Designing a minibinder against a DUF4864 protein

The chemical problem at this site is to cover exposed hydrophobic side chains, many on β-strands, while accommodating the polar groups among them. The target is a DUF4864 domain-containing protein from Lichenihabitantaceae, possibly a single domain of it, and the binder is an 82-residue helical protein. All structures and binding effects here are computed predictions, not laboratory measurements.

Target sequence: MADGDAPDAAAQTAIQSVITQQLNALQSEDGTTAESFASPGIKEKFPDPGAFMSMVHQSYSALVHPKSTHFGDLSQTALGLVQKMTIVDSKGGVWTAAYTMTQVDGQWRISGCFMLKSEAVEA

Starting binder: QLSAEEFIRTLDVQQGIFDLGDEQQDELVELLEEVFPDEFERIARELERALRQISSGSREVRRLRRFLRRLRRAVRRRRRRR

Predicted complex (target, then binder):
Amino acid sequence: MADGDAPDAAAQTAIQSVITQQLNALQSEDGTTAESFASPGIKEKFPDPGAFMSMVHQSYSALVHPKSTHFGDLSQTALGLVQKMTIVDSKGGVWTAAYTMTQVDGQWRISGCFMLKSEAVEA
Amino acid sequence: QLSAEEFIRTLDVQQGIFDLGDEQQDELVELLEEVFPDEFERIARELERALRQISSGSREVRRLRRFLRRLRRAVRRRRRRR
Repeated sequence: MADGDAPDAAAQTAIQSVITQQLNALQSEDGTTAESFASPGIKEKFPDPGAFMSMVHQSYSALVHPKSTHFGDLSQTALGLVQKMTIVDSKGGVWTAAYTMTQVDGQWRISGCFMLKSEAVEA
Repeated sequence: QLSAEEFIRTLDVQQGIFDLGDEQQDELVELLEEVFPDEFERIARELERALRQISSGSREVRRLRRFLRRLRRAVRRRRRRR
């Protein structure tokens, strides 16, 4: 059973579970567990879990202690499956994350994450 | 809004943009257009602004300028097709 343009429900559940588990590990400062959900390409760039956590704090700090997260669309794109997620950061800023996903030995892994902060409209 | 340095660092961390060849840069442009269709032009503007703030001439900056040209071409194509 599948929704219109969405991938099947099992893939969606597994992908969202992988992202959720990585977010939990980031909140706990557990670089080893957080990096275990990443693709080999990311692990190659950050072979030390401490370096991975430093990169997250430097470039992805909104993911570490968000006020809220909400999964959006999971879409098949020309370059693979992409899971969107809306984030409200600790200061109330709103971001859209787009997680690029790949399978490694049949398991979903995060191959990348683009974050784009929404323009402030309430001012 | 992200600072220019944070935006560039995010792109490089996730996609290794400094090491991408032409085909891979085209794939990344397609990904950004498909994933962020309403923000795609802003991404191009932010990259352009960021590149103006960095000293020119380095290999990495030349590669990012090449990527920006591809991105700007995609933005122009999108505007015409609407």

Each mutant is built on, and compared with, the running best, initially the starting binder. Mutations always refer to the binder.

Q: What do T10V in helix 1 and F36N in the loop after helix 2 do?

A: The mutant is a poorer predicted binder and is dropped. Thr10 only grazed the target, whereas Phe36 lay against target Thr96, Ala98, Phe114 and Leu116. Losing that ring is a plausible cause, but the mutant's placement is too uncertain to reveal new contacts.

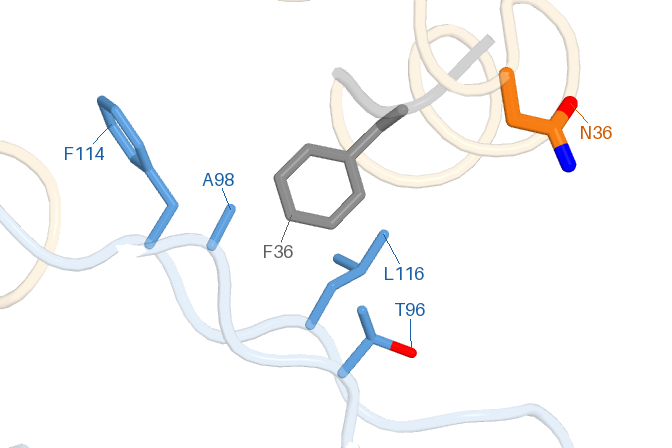
F36N overlaid on the earlier pose by target Thr96, Ala98, Phe114 and Leu116, with the old side chain gray, the new orange and target residues blue. Throughout, dashed lines are the polar contacts of just the one model drawn; the text goes by what most predictions agree on, which may be fewer bonds.

Q: What about E34H in helix 2 with I43M in helix 3?

A: Predicted binding is about unchanged, and neither is kept. His34 gives up glutamate's hydrogen bond to the target's Ala78 backbone, while Met43 replaces isoleucine against target Leu116, one greasy side chain for another.

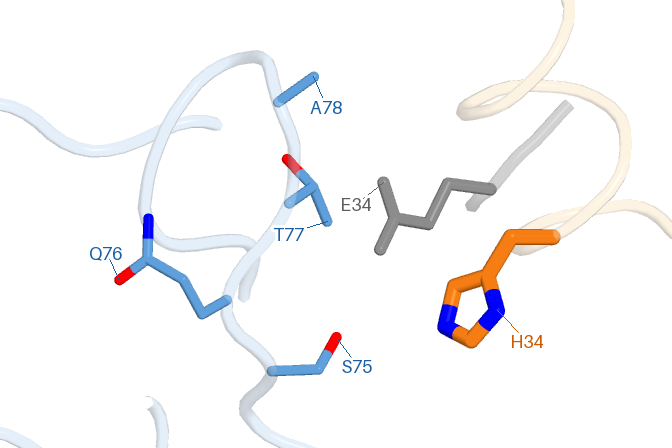
E34H beside target Ser75 to Ala78.

Q: How do T10Q and Q14N, both in helix 1, fare?

A: This mutant scores above the running best and replaces it. Gln10 reaches farther than threonine, hydrogen-bonding to the backbones of target Ser59 and Met115. The shorter Asn14 keeps its bonds to target Tyr60 and the Cys113 backbone, and now meets Gly112 and Phe114. Binder Asp12 also gains a salt bridge to target Lys45, so the credit cannot be divided.

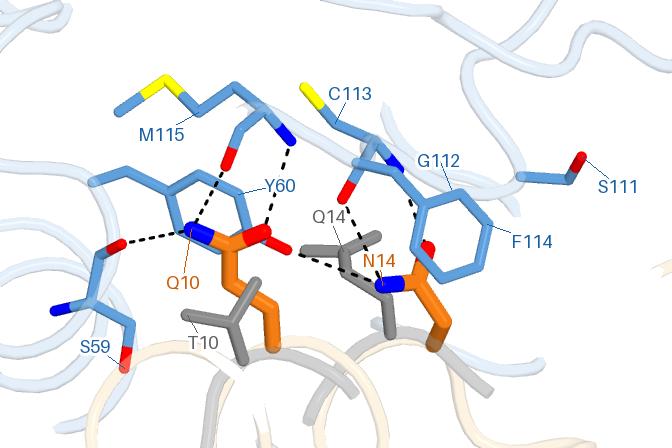
T10Q and Q14N with target Ser59, Tyr60, Cys113 and Met115.

Q: What follows from L2D, Q10R and D12E in helix 1?

A: They are predicted to impair binding and are discarded. Asp2 loses leucine's hydrophobic contact with target Leu116, Arg10 bonds to target Met115 but no longer Ser59, and Glu12 loses the salt bridge to target Lys45. Any of these could matter.

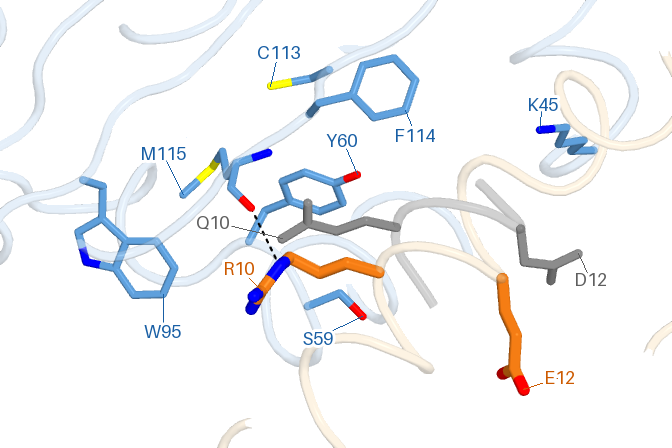
Q10R and D12E with target Lys45, Ser59 and Met115.

Q: What does L31F do in helix 2?

A: It gives a better predicted binder and is carried forward. Leucine touched target Leu79 and Val82, and the ring adds Thr77 and Phe114. It probably fills this hydrophobic patch more completely, though contacts also shift elsewhere, including loss of the binder's Asp12 salt bridge.

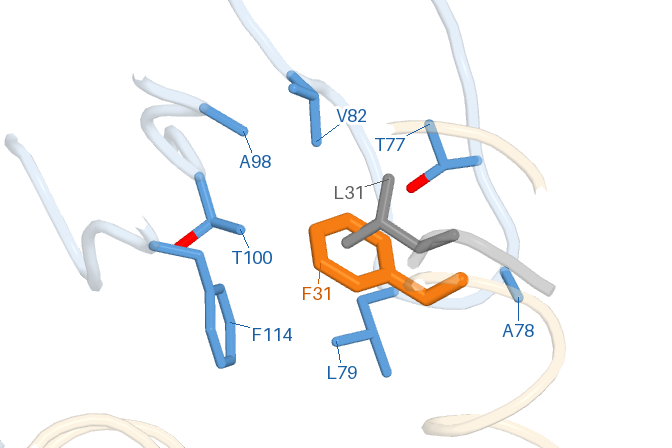
L31F among target Thr77, Leu79, Val82 and Phe114.

Q: How does Q1W at the N-terminus combine with R42K in helix 3?

A: The pair scores below the running best, which stands. Trp1 gains contact with target Leu116. Lys42 retains the salt bridge to target Glu119 but loses arginine's bond to the Lys117 backbone, perhaps because an amine cannot span both partners as a guanidinium can.

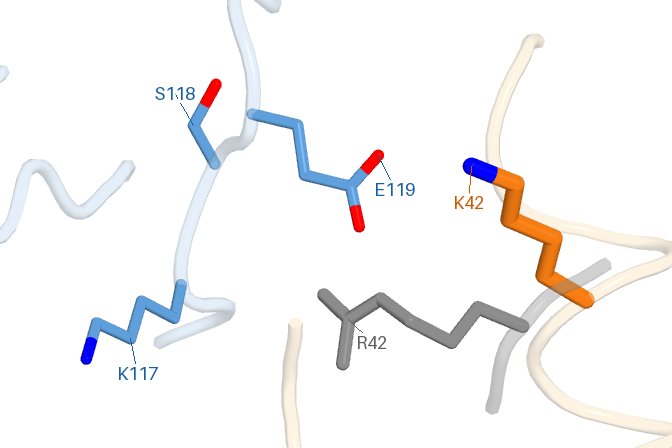
R42K beside target Lys117 to Glu119.

Q: What happens with L2F, Q10D and Q15N in helix 1?

A: Predicted binding is greatly impaired, and all are dropped. Positions 2 and 15 keep their contacts, but Asp10 loses both bonds to the target backbone. It is the likeliest cause, being shorter than glutamine and normally unable to donate hydrogen bonds.

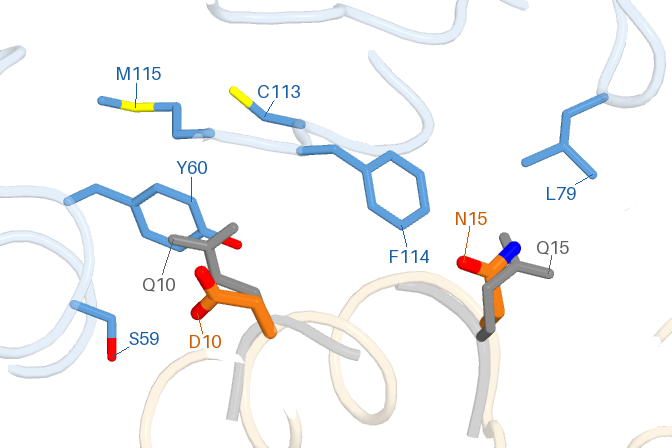
Q10D and Q15N with target Ser59, Tyr60, Leu79 and Met115.

Q: What is the effect of the loop mutation F36L?

A: The mutant is a far poorer predicted binder, so phenylalanine stays. Leucine still touches target Thr96 and Leu116 but misses Ala98 and Phe114. Hydrophobicity alone seems insufficient where a broad, flat ring can cover more.

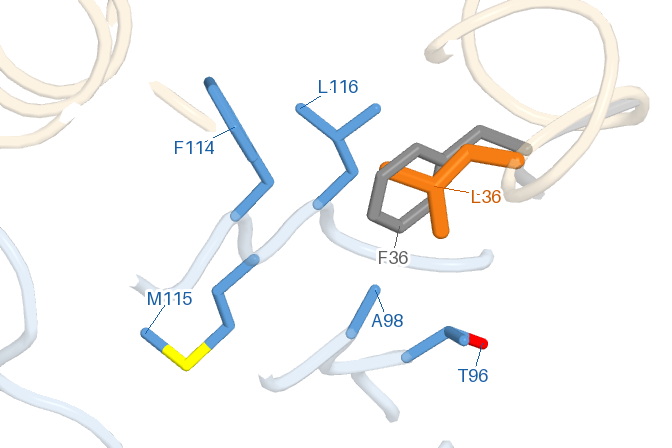
F36L with target Thr96, Ala98, Phe114 and Leu116.

Q: What about V13D in helix 1 with F31A in helix 2?

A: This mutant scores far below the running best and is discarded. Asp13 gains a bond to target Ser59, but loses those contacts valine made with Lys45 and Phe46 and puts a charge against Met55. Ala31 retains only target Leu79. Both hydrophobic patches probably suffer.

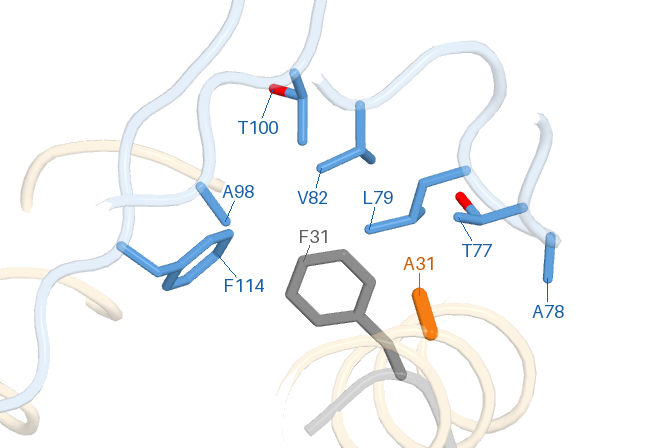
F31A with target Thr77, Leu79, Val82 and Phe114.

Q: How do E30G in helix 2 and F36Y in the loop fare?

A: The mutant scores about level with the running best and is not adopted. Tyr36 keeps a ring on the target and adds hydrogen bonds to the Thr96 and Phe114 backbones. Gly30 loses contact with target Ala78 and may loosen its helix, possibly cancelling a gain.

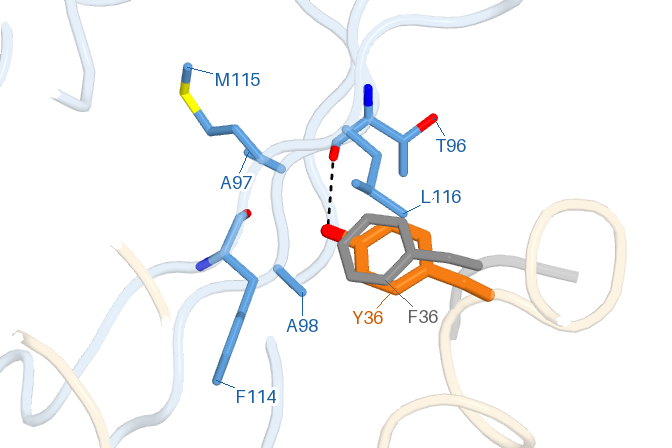
F36Y with target Thr96, Phe114 and Leu116.

Q: And if F36Y is paired with E6L in helix 1?

A: Binding is predicted to improve, and both are kept. Tyr36 makes the same two bonds. Glu6 merely brushed target Gln58, whereas Leu6 rests against target Ser59 and Trp95, an indole suited to a nonpolar partner. Neither mutation is tested alone.

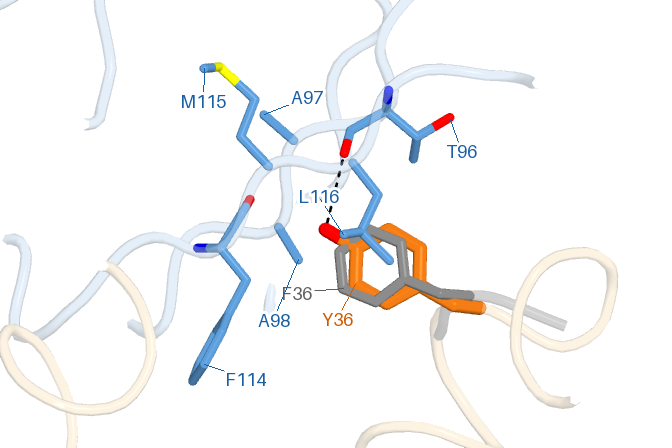
F36Y beside target Thr96 to Ala98 and Phe114 to Leu116.

Q: What does the charge reversal E27R do in helix 2?

A: It leaves predicted binding much the same and is set aside. Both side chains only skim target Ala78 and Leu79, which offer no charged partner.

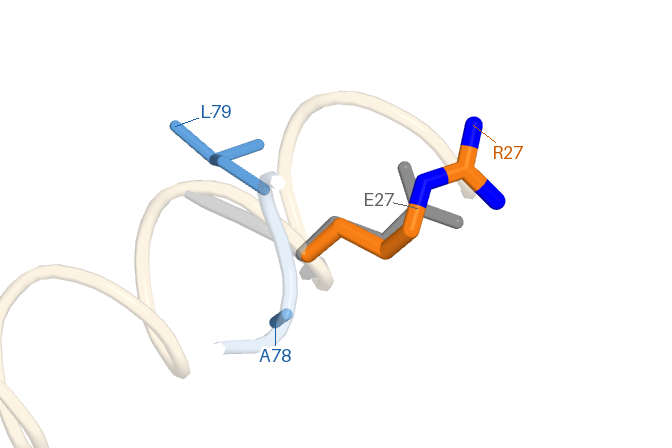
E27R near target Ala78 and Leu79.

Q: What follows from R9N in helix 1 and Y36G in the loop?

A: They yield a far poorer predicted binder, which is dropped. Position 9 stays marginal, near target Gln58 and Ser59. Gly36 loses all of tyrosine's packing and hydrogen bonds, and the binder shifts, suggesting that the ring anchors it.

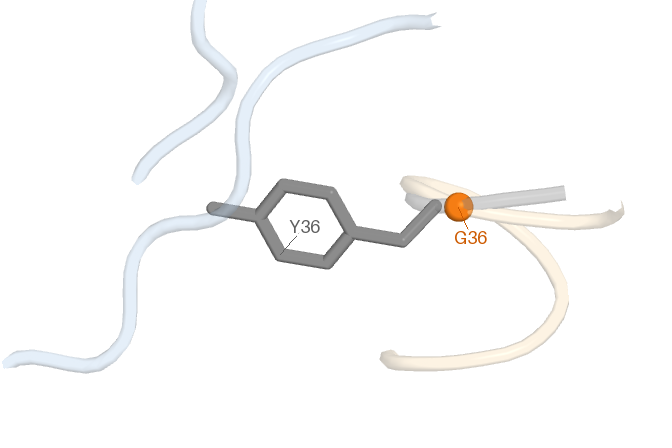
Y36G, with the old binder overlaid on the new pose.

Q: What about Q15H in helix 1, Q24L and L28I in helix 2, and E39Q in the loop?

A: This mutant scores above the running best and succeeds it. His15 moves into firmer contact with target Leu79, Ile28 switches to it from Phe114, and the previously free position 24 now grazes it. Gln39 loosens contact with target Leu116. Better burial of Leu79 may explain the joint gain.

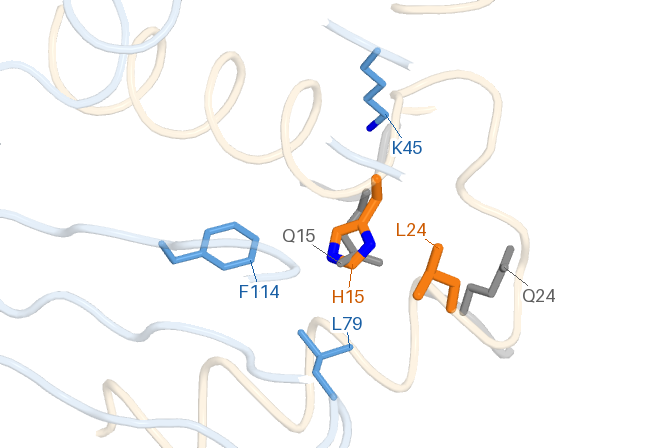
Q15H and Q24L with target Lys45, Leu79 and Phe114.

Q: How do Q10F and N14Q in helix 1 fare?

A: They are predicted to impair binding severely, and neither stays. Phe10 touches target Phe114 but cannot bond to the Ser59 and Met115 backbones. Gln14 loses asparagine's bonds to target Tyr60 and Cys113. Glutamine made those bonds in the starting binder, so its length alone is an unlikely explanation.

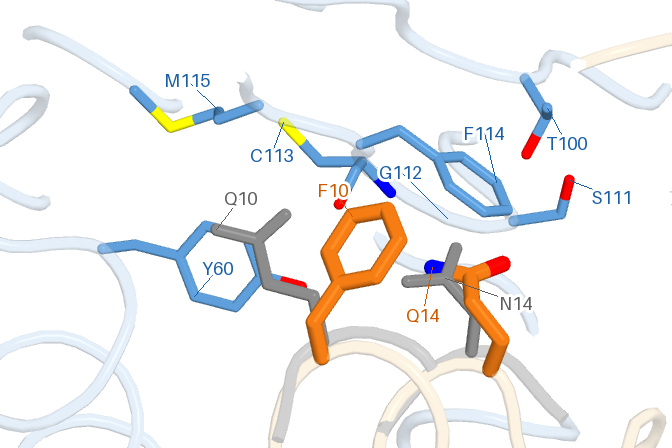
Q10F and N14Q with target Tyr60 and Cys113 to Met115.

Q: What does Q10L do alone?

A: It scores far below the running best, so glutamine remains. Leucine touches target Tyr60 but loses the bonds to Ser59 and Met115, and several other contacts rearrange. This suggests that the amide's hydrogen bonding matters more than bulk.

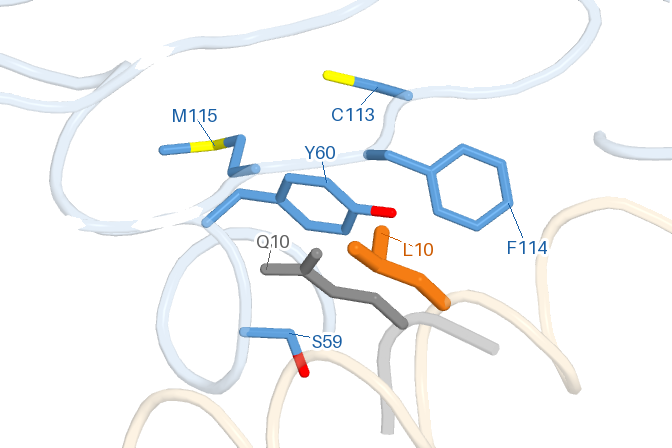
Q10L with target Ser59, Tyr60 and Met115.

Q: What happens with N-terminal Q1S plus E27R and E34R in helix 2?

A: The mutant is a better predicted binder and becomes the running best. Position 1 remains free, and Arg27 now rests on target Ala78. Arg34 still touches target Thr77 but bonds to the Gln76 backbone instead of Ala78. Since E27R alone was neutral earlier, Arg34 may contribute, though it is never isolated.

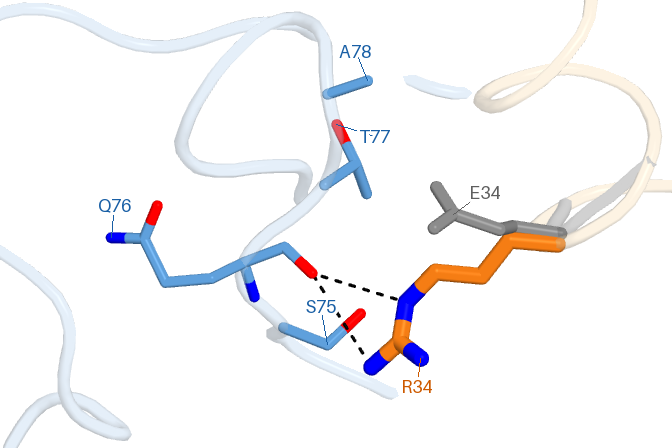
E34R beside target Ser75 to Ala78.

Q: What about R27W and F31V in helix 2?

A: Binding is predicted to be impaired, and both are dropped. Trp27 adds a bond to target Thr77 and packing against Leu79 and Thr100, but Val31 keeps only target Val82. The new ring apparently cannot compensate for the lost one.

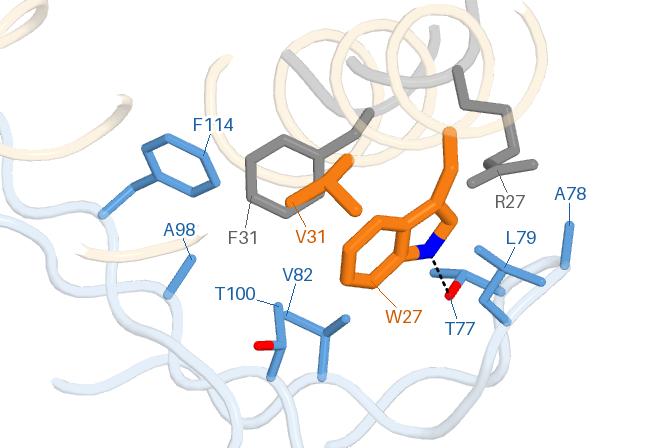
R27W and F31V with target Thr77, Leu79, Val82 and Phe114.

The overall best is the mutant that added Q1S, E27R and E34R. It is a far better predicted binder than the start, with a confidently modelled interface.

Final binder: SLSAELFIRQLDVNHGIFDLGDELQDRIVEFLERVYPDQFERIARELERALRQISSGSREVRRLRRFLRRLRRAVRRRRRRR

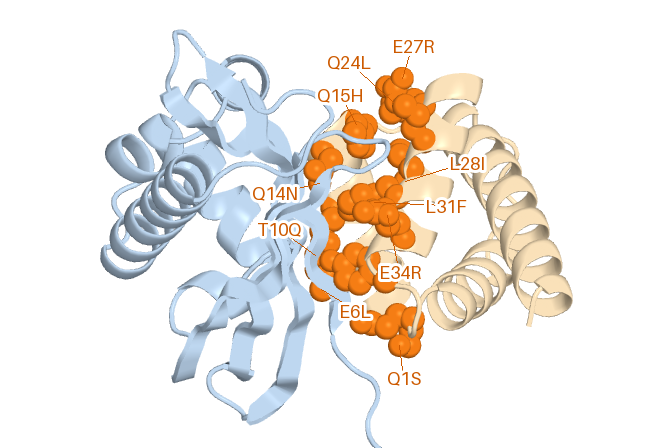
The final complex, with the target pale blue, the binder pale orange and side chains that differ from the start as orange spheres.

The predictions favor aromatic rings at binder positions 31 and 36, flanking target Phe114: phenylalanine at 31, and tyrosine or phenylalanine at 36. They also favor glutamine at 10, bonding to the target's Ser59 and Met115 backbones. With less certainty, they support asparagine at 14 for target Tyr60 and Cys113, nonpolar side chains at 6, 13 and 28, and arginines at 34 and 42 that reach the target backbone. Avoid shrinking either ring or replacing the amide at 10 with a hydrophobic or charged group.